# Substitutions in a minibinder against a Croceimicrobium OmpA family protein

The target was an OmpA family protein from Croceimicrobium.

Target sequence: MLVFFEFDSHRIQTLEAQRLFEWLDDNGNRNAQLYVLEAHADNTGPTEYNDALKLKRAETVKDFLMRQGISGRKIVIRPESEIQEQTKPDFLYRRVRIILQ

Starting binder sequence: MRRRLSRREYRRAMRLFFALLAVMTDEEFEEFMEAFVEWKAEKYGKPPGYDPTKEEIEEFLREKKGEEYLRAILDIEREALEEEEAQ

All structures and binding effects described here were computed, not measured.

## Positions across the binder's helices and loop

The first variant combined Arg7Tyr and Phe18Val in binder helix 1. Neither original residue had assignable contacts, because the starting design, which served as the initial baseline, could not be placed reliably on the target. The pair was predicted to loosen the binder's hold and was dropped. The variant had no reliable placement either, so contacts could not explain the loss.

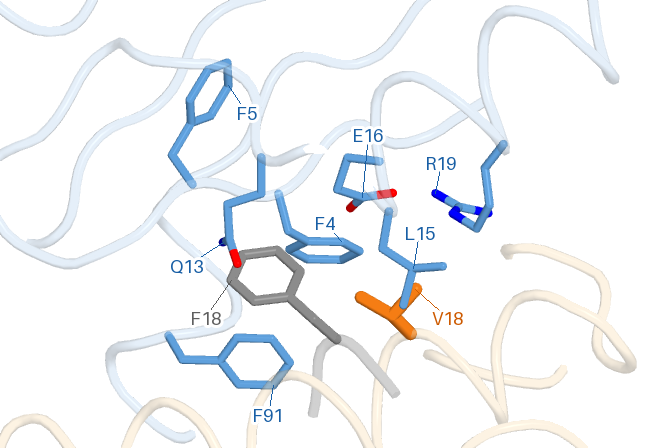
Binder substitution Phe18Val, with the old side chain in gray, the new one in orange and target residues, including Phe4, Phe5 and Phe91, in blue. Only one of the repeated predictions is pictured each time, with dashes for its possible hydrogen bonds; the description keeps to bonds found in a majority of the models.

Phe17Trp in helix 1 and Glu34Trp in helix 2 introduced large aromatic rings at two positions whose contacts were likewise unknown. They probably made no difference to predicted binding and were not kept. The binding mode remained uncertain.

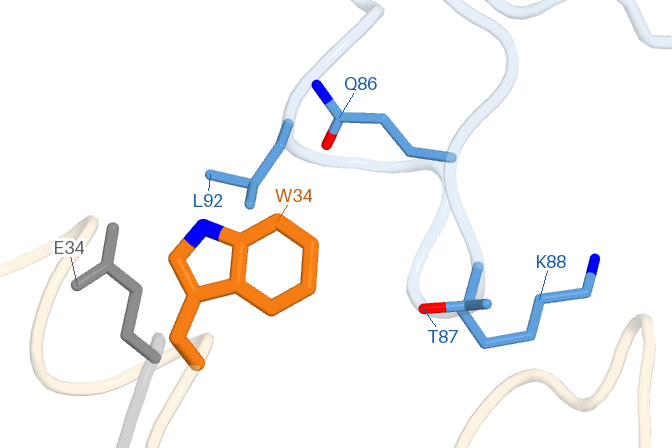
Glu34Trp, shown with target Gln86, Thr87, Lys88 and Leu92.

Glu83His replaced an acidic side chain in helix 4, again with no known partner. Against the baseline, binding was predicted to be about unchanged. No defined complex emerged, and the binder kept Glu83.

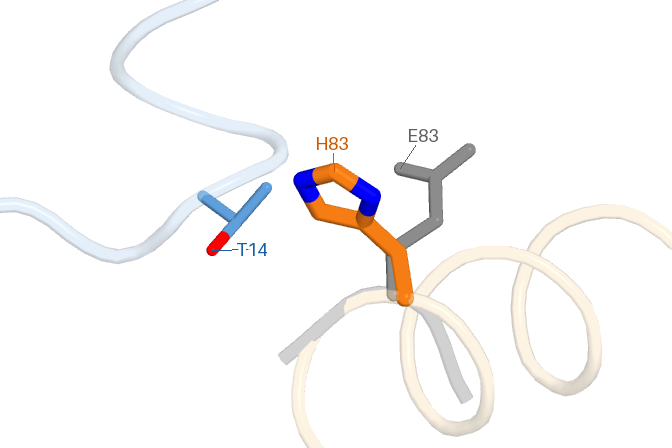
Glu83His, shown with target Thr14.

Val37Ile enlarged a helix 2 side chain, while Pro48Ala removed a rigid loop residue. Neither position had established contacts. Computed binding after the pair was much the same, the placement stayed unresolved, and the starting design remained the baseline.

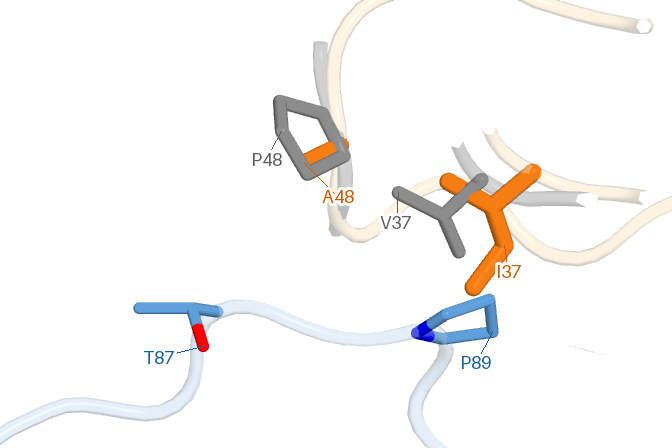
Val37Ile and Pro48Ala, shown with target Thr87 and Pro89.

## Binder helices 1 and 2

Asp26Glu lengthened an acidic helix 2 side chain, of undetermined contacts, by one methylene group. The prediction was a better binder, and this variant became the baseline. The complex was now well defined: binder Glu26 lay against target Met1 and Leu2, hydrogen-bonded to the Leu2 backbone and formed a salt bridge with target Arg19. Since the charge was unchanged, the extra reach probably let the carboxylate meet partners that aspartate could not easily engage.

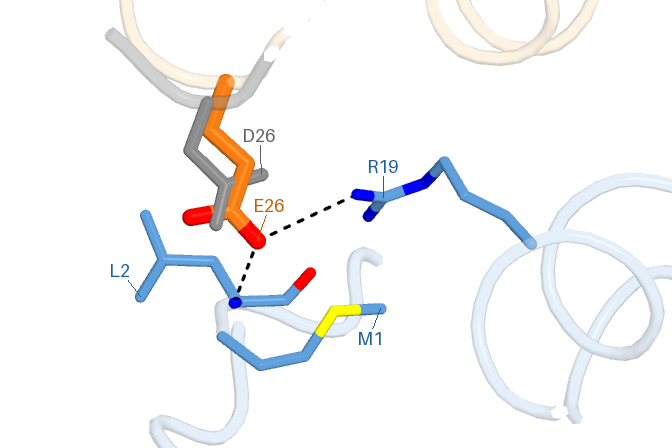
Asp26Glu, shown with target Met1, Leu2 and Arg19.

Phe18Trp and Glu26Val were examined together. Binder Phe18 sat among target Phe4, Phe5, Gln13, Glu16 and Phe91, while Glu26 made the contacts just described. Predicted binding was greatly diminished, and the pair was rejected. The binder no longer had a dependable position on the target. Valine cannot reproduce the polar bonds of glutamate, and tryptophan may have crowded the aromatic site, but the two effects could not be separated.

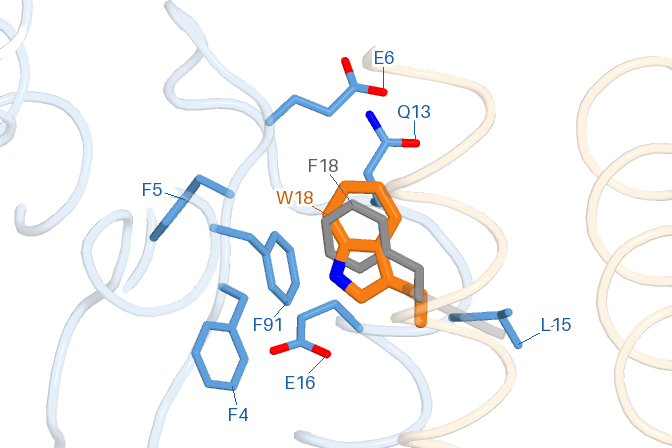
Phe18Trp, shown with target residues including Phe4, Phe5, Gln13, Glu16 and Phe91.

Met33Val shortened a helix 2 side chain that rested on target Pro89 and Leu92. It left the modelled hold about as it was and was not carried forward. Valine reached the same target residues, suggesting that a smaller nonpolar group was enough for this patch.

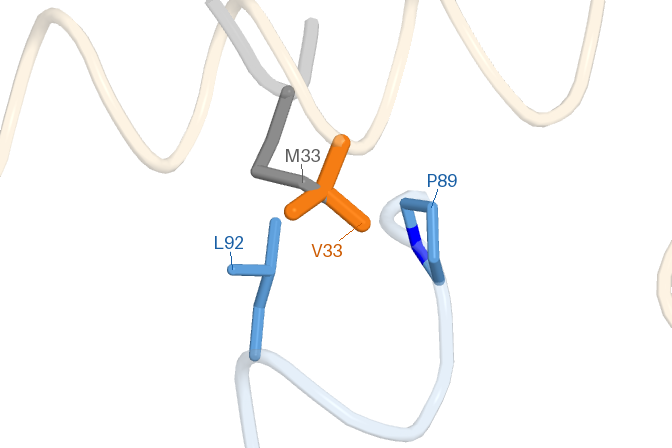
Met33Val, shown with target Pro89 and Leu92.

Phe18Leu and Phe29Asn removed two binder rings, the first from the site around target Phe4, Phe5 and Phe91, and the second from target Phe91 and Leu92. According to the prediction, the pair probably impaired binding severely, and it was discarded. No reliable complex remained. A smaller aliphatic group and a polar amide plausibly covered this hydrophobic surface poorly, although either could have caused most of the loss.

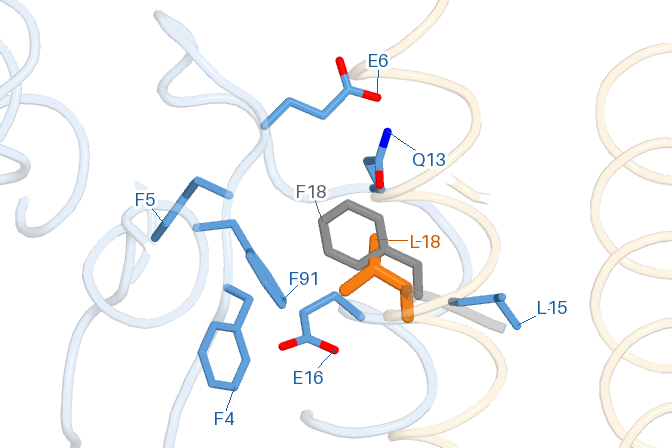
Phe18Leu, shown with target residues including Phe4, Phe5 and Phe91.

Arg7Tyr, now made alone, replaced a binder arginine that formed a salt bridge with target Asp8. Against the baseline, the binder was predicted to be essentially unchanged, and Arg7 stayed. The tyrosine only grazed target Glu6, so the salt bridge appeared dispensable. This hinted that Phe18Val had caused the loss in the first variant, though that comparison used a different baseline.

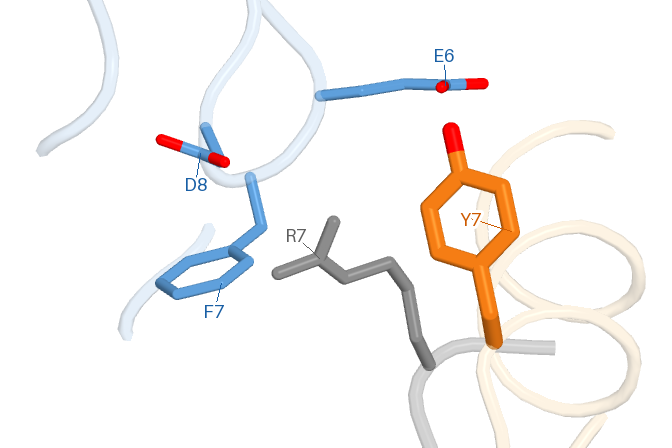
Arg7Tyr, shown with target Glu6, Phe7 and Asp8.

## The binder loop beside target Asp90

Gly49Asn and Asp51Asn were examined in one variant. Binder Gly49 made only glancing contact with target Lys88 and Asp90, and binder Asp51 held its negative charge close to that of Asp90. Predicted binding after the pair was stronger, and both substitutions entered the baseline.

Binder Asn49 settled against target Thr87 and Lys88, while Asn51 hydrogen-bonded to both the backbone and side chain of target Asp90. Exchanging a repelling carboxylate for a similarly sized hydrogen-bond donor was a plausible source of the gain, as was the added packing, but neither was isolated. Elsewhere, binder Tyr10 lost a hydrogen bond to target Arg94, and binder Glu26 lost its salt bridge to target Arg19, so neither interaction seemed essential.

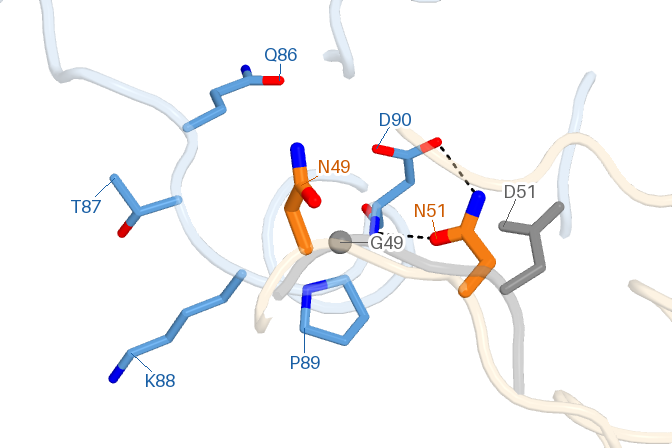
Gly49Asn and Asp51Asn, shown with target Gln86 through Asp90.

## The helical face over target Phe4, Leu15 and Phe91

Leu21Glu put a charge on helix 1 where leucine had contacted target Phe4 and Phe91. The prediction was a far worse binder, and Leu21 was retained. The variant could not be positioned with confidence. The likely reason was the cost of stripping water from a carboxylate to set it against aromatic rings, together with the loss of nonpolar packing.

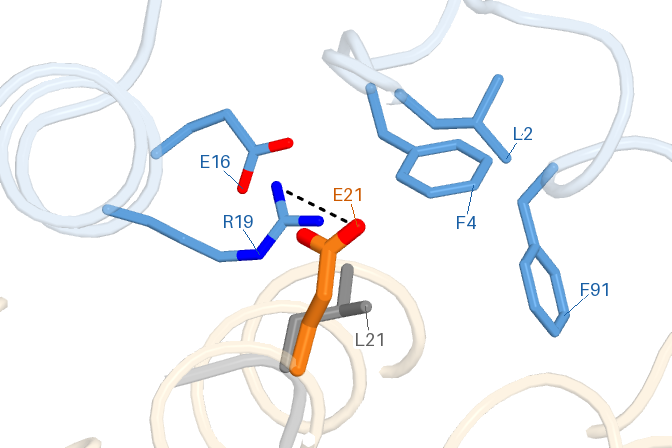
Leu21Glu, shown with target Leu2, Phe4, Glu16, Arg19 and Phe91.

Phe18Trp and Leu21Phe enlarged two binder residues that both touched target Phe4 and Phe91. Computed binding was sharply diminished, and neither was kept. The binding mode again became uncertain. Because both replacements were hydrophobic, size or shape was the probable difficulty, at one position or both.

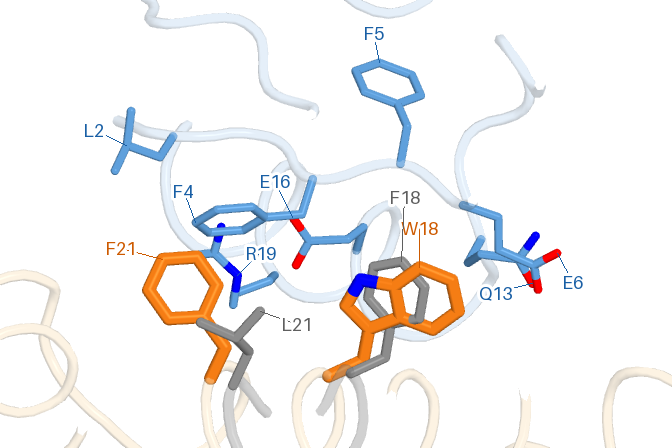
Phe18Trp and Leu21Phe, shown with target residues including Leu2, Phe4, Phe5 and Arg19.

Ala22His was paired with Met33Phe. In the baseline, binder Ala22 brushed target Leu15, and binder Met33 lay on target Leu92. The pair left the predicted hold looser and was dropped.

Binder His22 only skimmed target Leu15, Gln18, Arg19 and Glu22, whereas Phe33 contacted target Pro89, Phe91 and Leu92. Binder Glu34 gained contact with target Lys88, but Asn49 lost its packing against target Thr87 and Lys88, and Arg7 lost its salt bridge to target Asp8. The added bulk may have shifted the binder, although the responsible substitution was not identified.

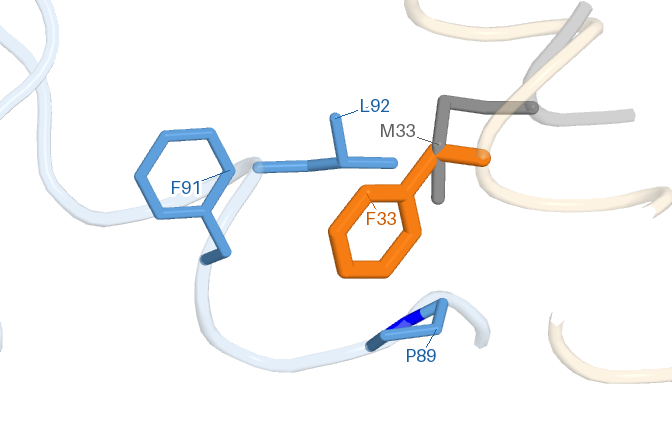
Met33Phe, shown with target Pro89, Phe91 and Leu92.

Ala22Trp placed a much larger side chain at the same light contact with target Leu15. It probably made no difference to modelled binding and was not adopted. The indole spread across target Leu15, Gln18, Arg19 and Glu22, and binder Glu84 gained a hydrogen bond to the backbone of target Thr14. However, binder Phe18 and Leu21 lost their packing against target Phe91, and Glu26 lost its bond to the backbone of target Leu2. The gains and losses appeared to cancel.

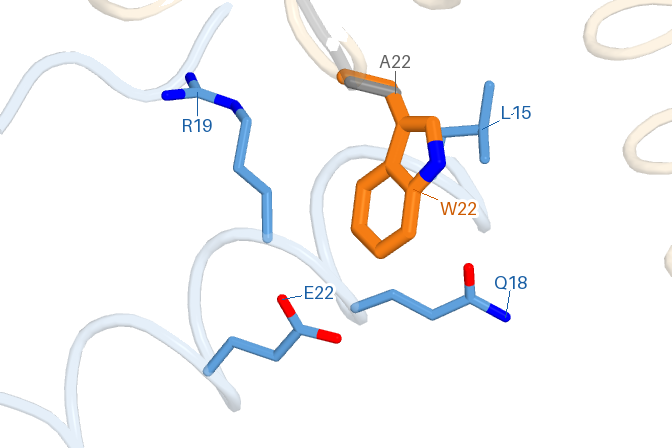
Ala22Trp, shown with target Leu15, Gln18, Arg19 and Glu22.

## The polar borders of the interface

Met14Asp in helix 1 was examined with Glu84Asp in helix 4. Binder Met14 lay against target Glu6, Phe7 and Phe91, while Glu84 touched and hydrogen-bonded to target Thr14. Against the baseline, the pair was predicted to give a far better binder, and both substitutions were carried forward.

Binder Asp14 still contacted target Glu6 and Phe91, and added a hydrogen bond to the backbone of target Phe7 and a salt bridge with target Arg94. Binder Asp84 fitted against target Gln13 and Thr14, bonding to both the backbone and side chain of the threonine. In addition, binder Arg11 gained hydrogen bonds to the backbone of target Phe7 and Asp8, and binder Arg15 paired with target Glu6.

The new charge at position 14 was probably accommodated because it found a positive partner and a backbone donor, while the shorter acid at position 84 may have allowed a closer fit. The share of each substitution in the gain was unknown.

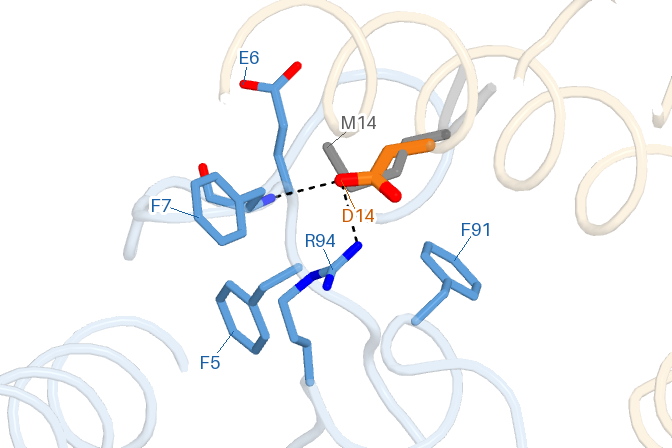
Met14Asp, shown with target Phe5, Glu6, Phe7, Phe91 and Arg94.

Glu34Asp in helix 2 and Asp75Glu in helix 4 altered the lengths of two acidic residues that had no persistent target contact. Predicted binding after the pair was about the same, and the baseline was retained. Binder Asp34 formed a salt bridge with target Lys88, while Glu75 still had no lasting partner. The bridge may have added little because water competes well for charges at the edge of an interface.

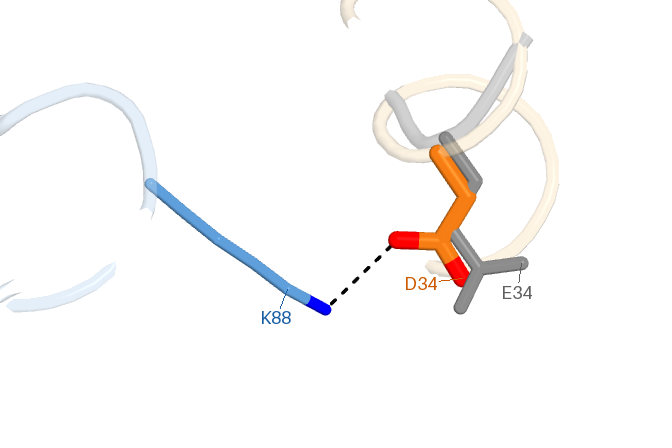
Glu34Asp, shown with target Lys88.

## The interface as a whole

The best design carried Met14Asp, Asp26Glu, Gly49Asn, Asp51Asn and Glu84Asp. It was predicted to bind far better than the starting design, with a confidently modelled interface.

Final binder sequence: MRRRLSRREYRRADRLFFALLAVMTEEEFEEFMEAFVEWKAEKYGKPPNYNPTKEEIEEFLREKKGEEYLRAILDIEREALEEDEAQ

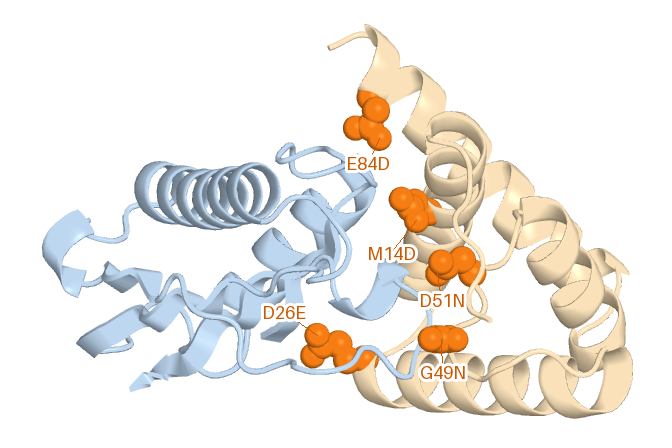
The whole final complex, with the target in pale blue, the binder in pale orange and the side chains that differ from the start as orange spheres.

The predictions favored a hydrophobic center in which binder Phe17, Phe18, Leu21 and Phe29 together covered target Phe4, Phe5, Phe91 and Leu92. Every variant that replaced Phe18 fared worse, although each also carried a second substitution. Binder position 33 accepted either methionine or valine, and tryptophan at position 22 offered no advantage over alanine.

Around this center, the predictions favored polar side chains of suitable length and charge. These were binder Glu26 at the backbone of target Leu2, Asp14 at target Arg94 and the Phe7 backbone, Asp84 at target Thr14, and the neutral Asn49 and Asn51 along target Thr87 to Asp90. Of these, only Glu26 was introduced alone, and the others were supported as pairs.

The predictions argued against an acid at binder position 21, against enlarging positions 18 and 21 together, and against removing the rings at 18 and 29 together. More tentatively, they disfavored valine at 26, histidine at 22 combined with phenylalanine at 33, and a negative charge facing target Asp90. Salt bridges to target Asp8 or Lys88 appeared to matter little.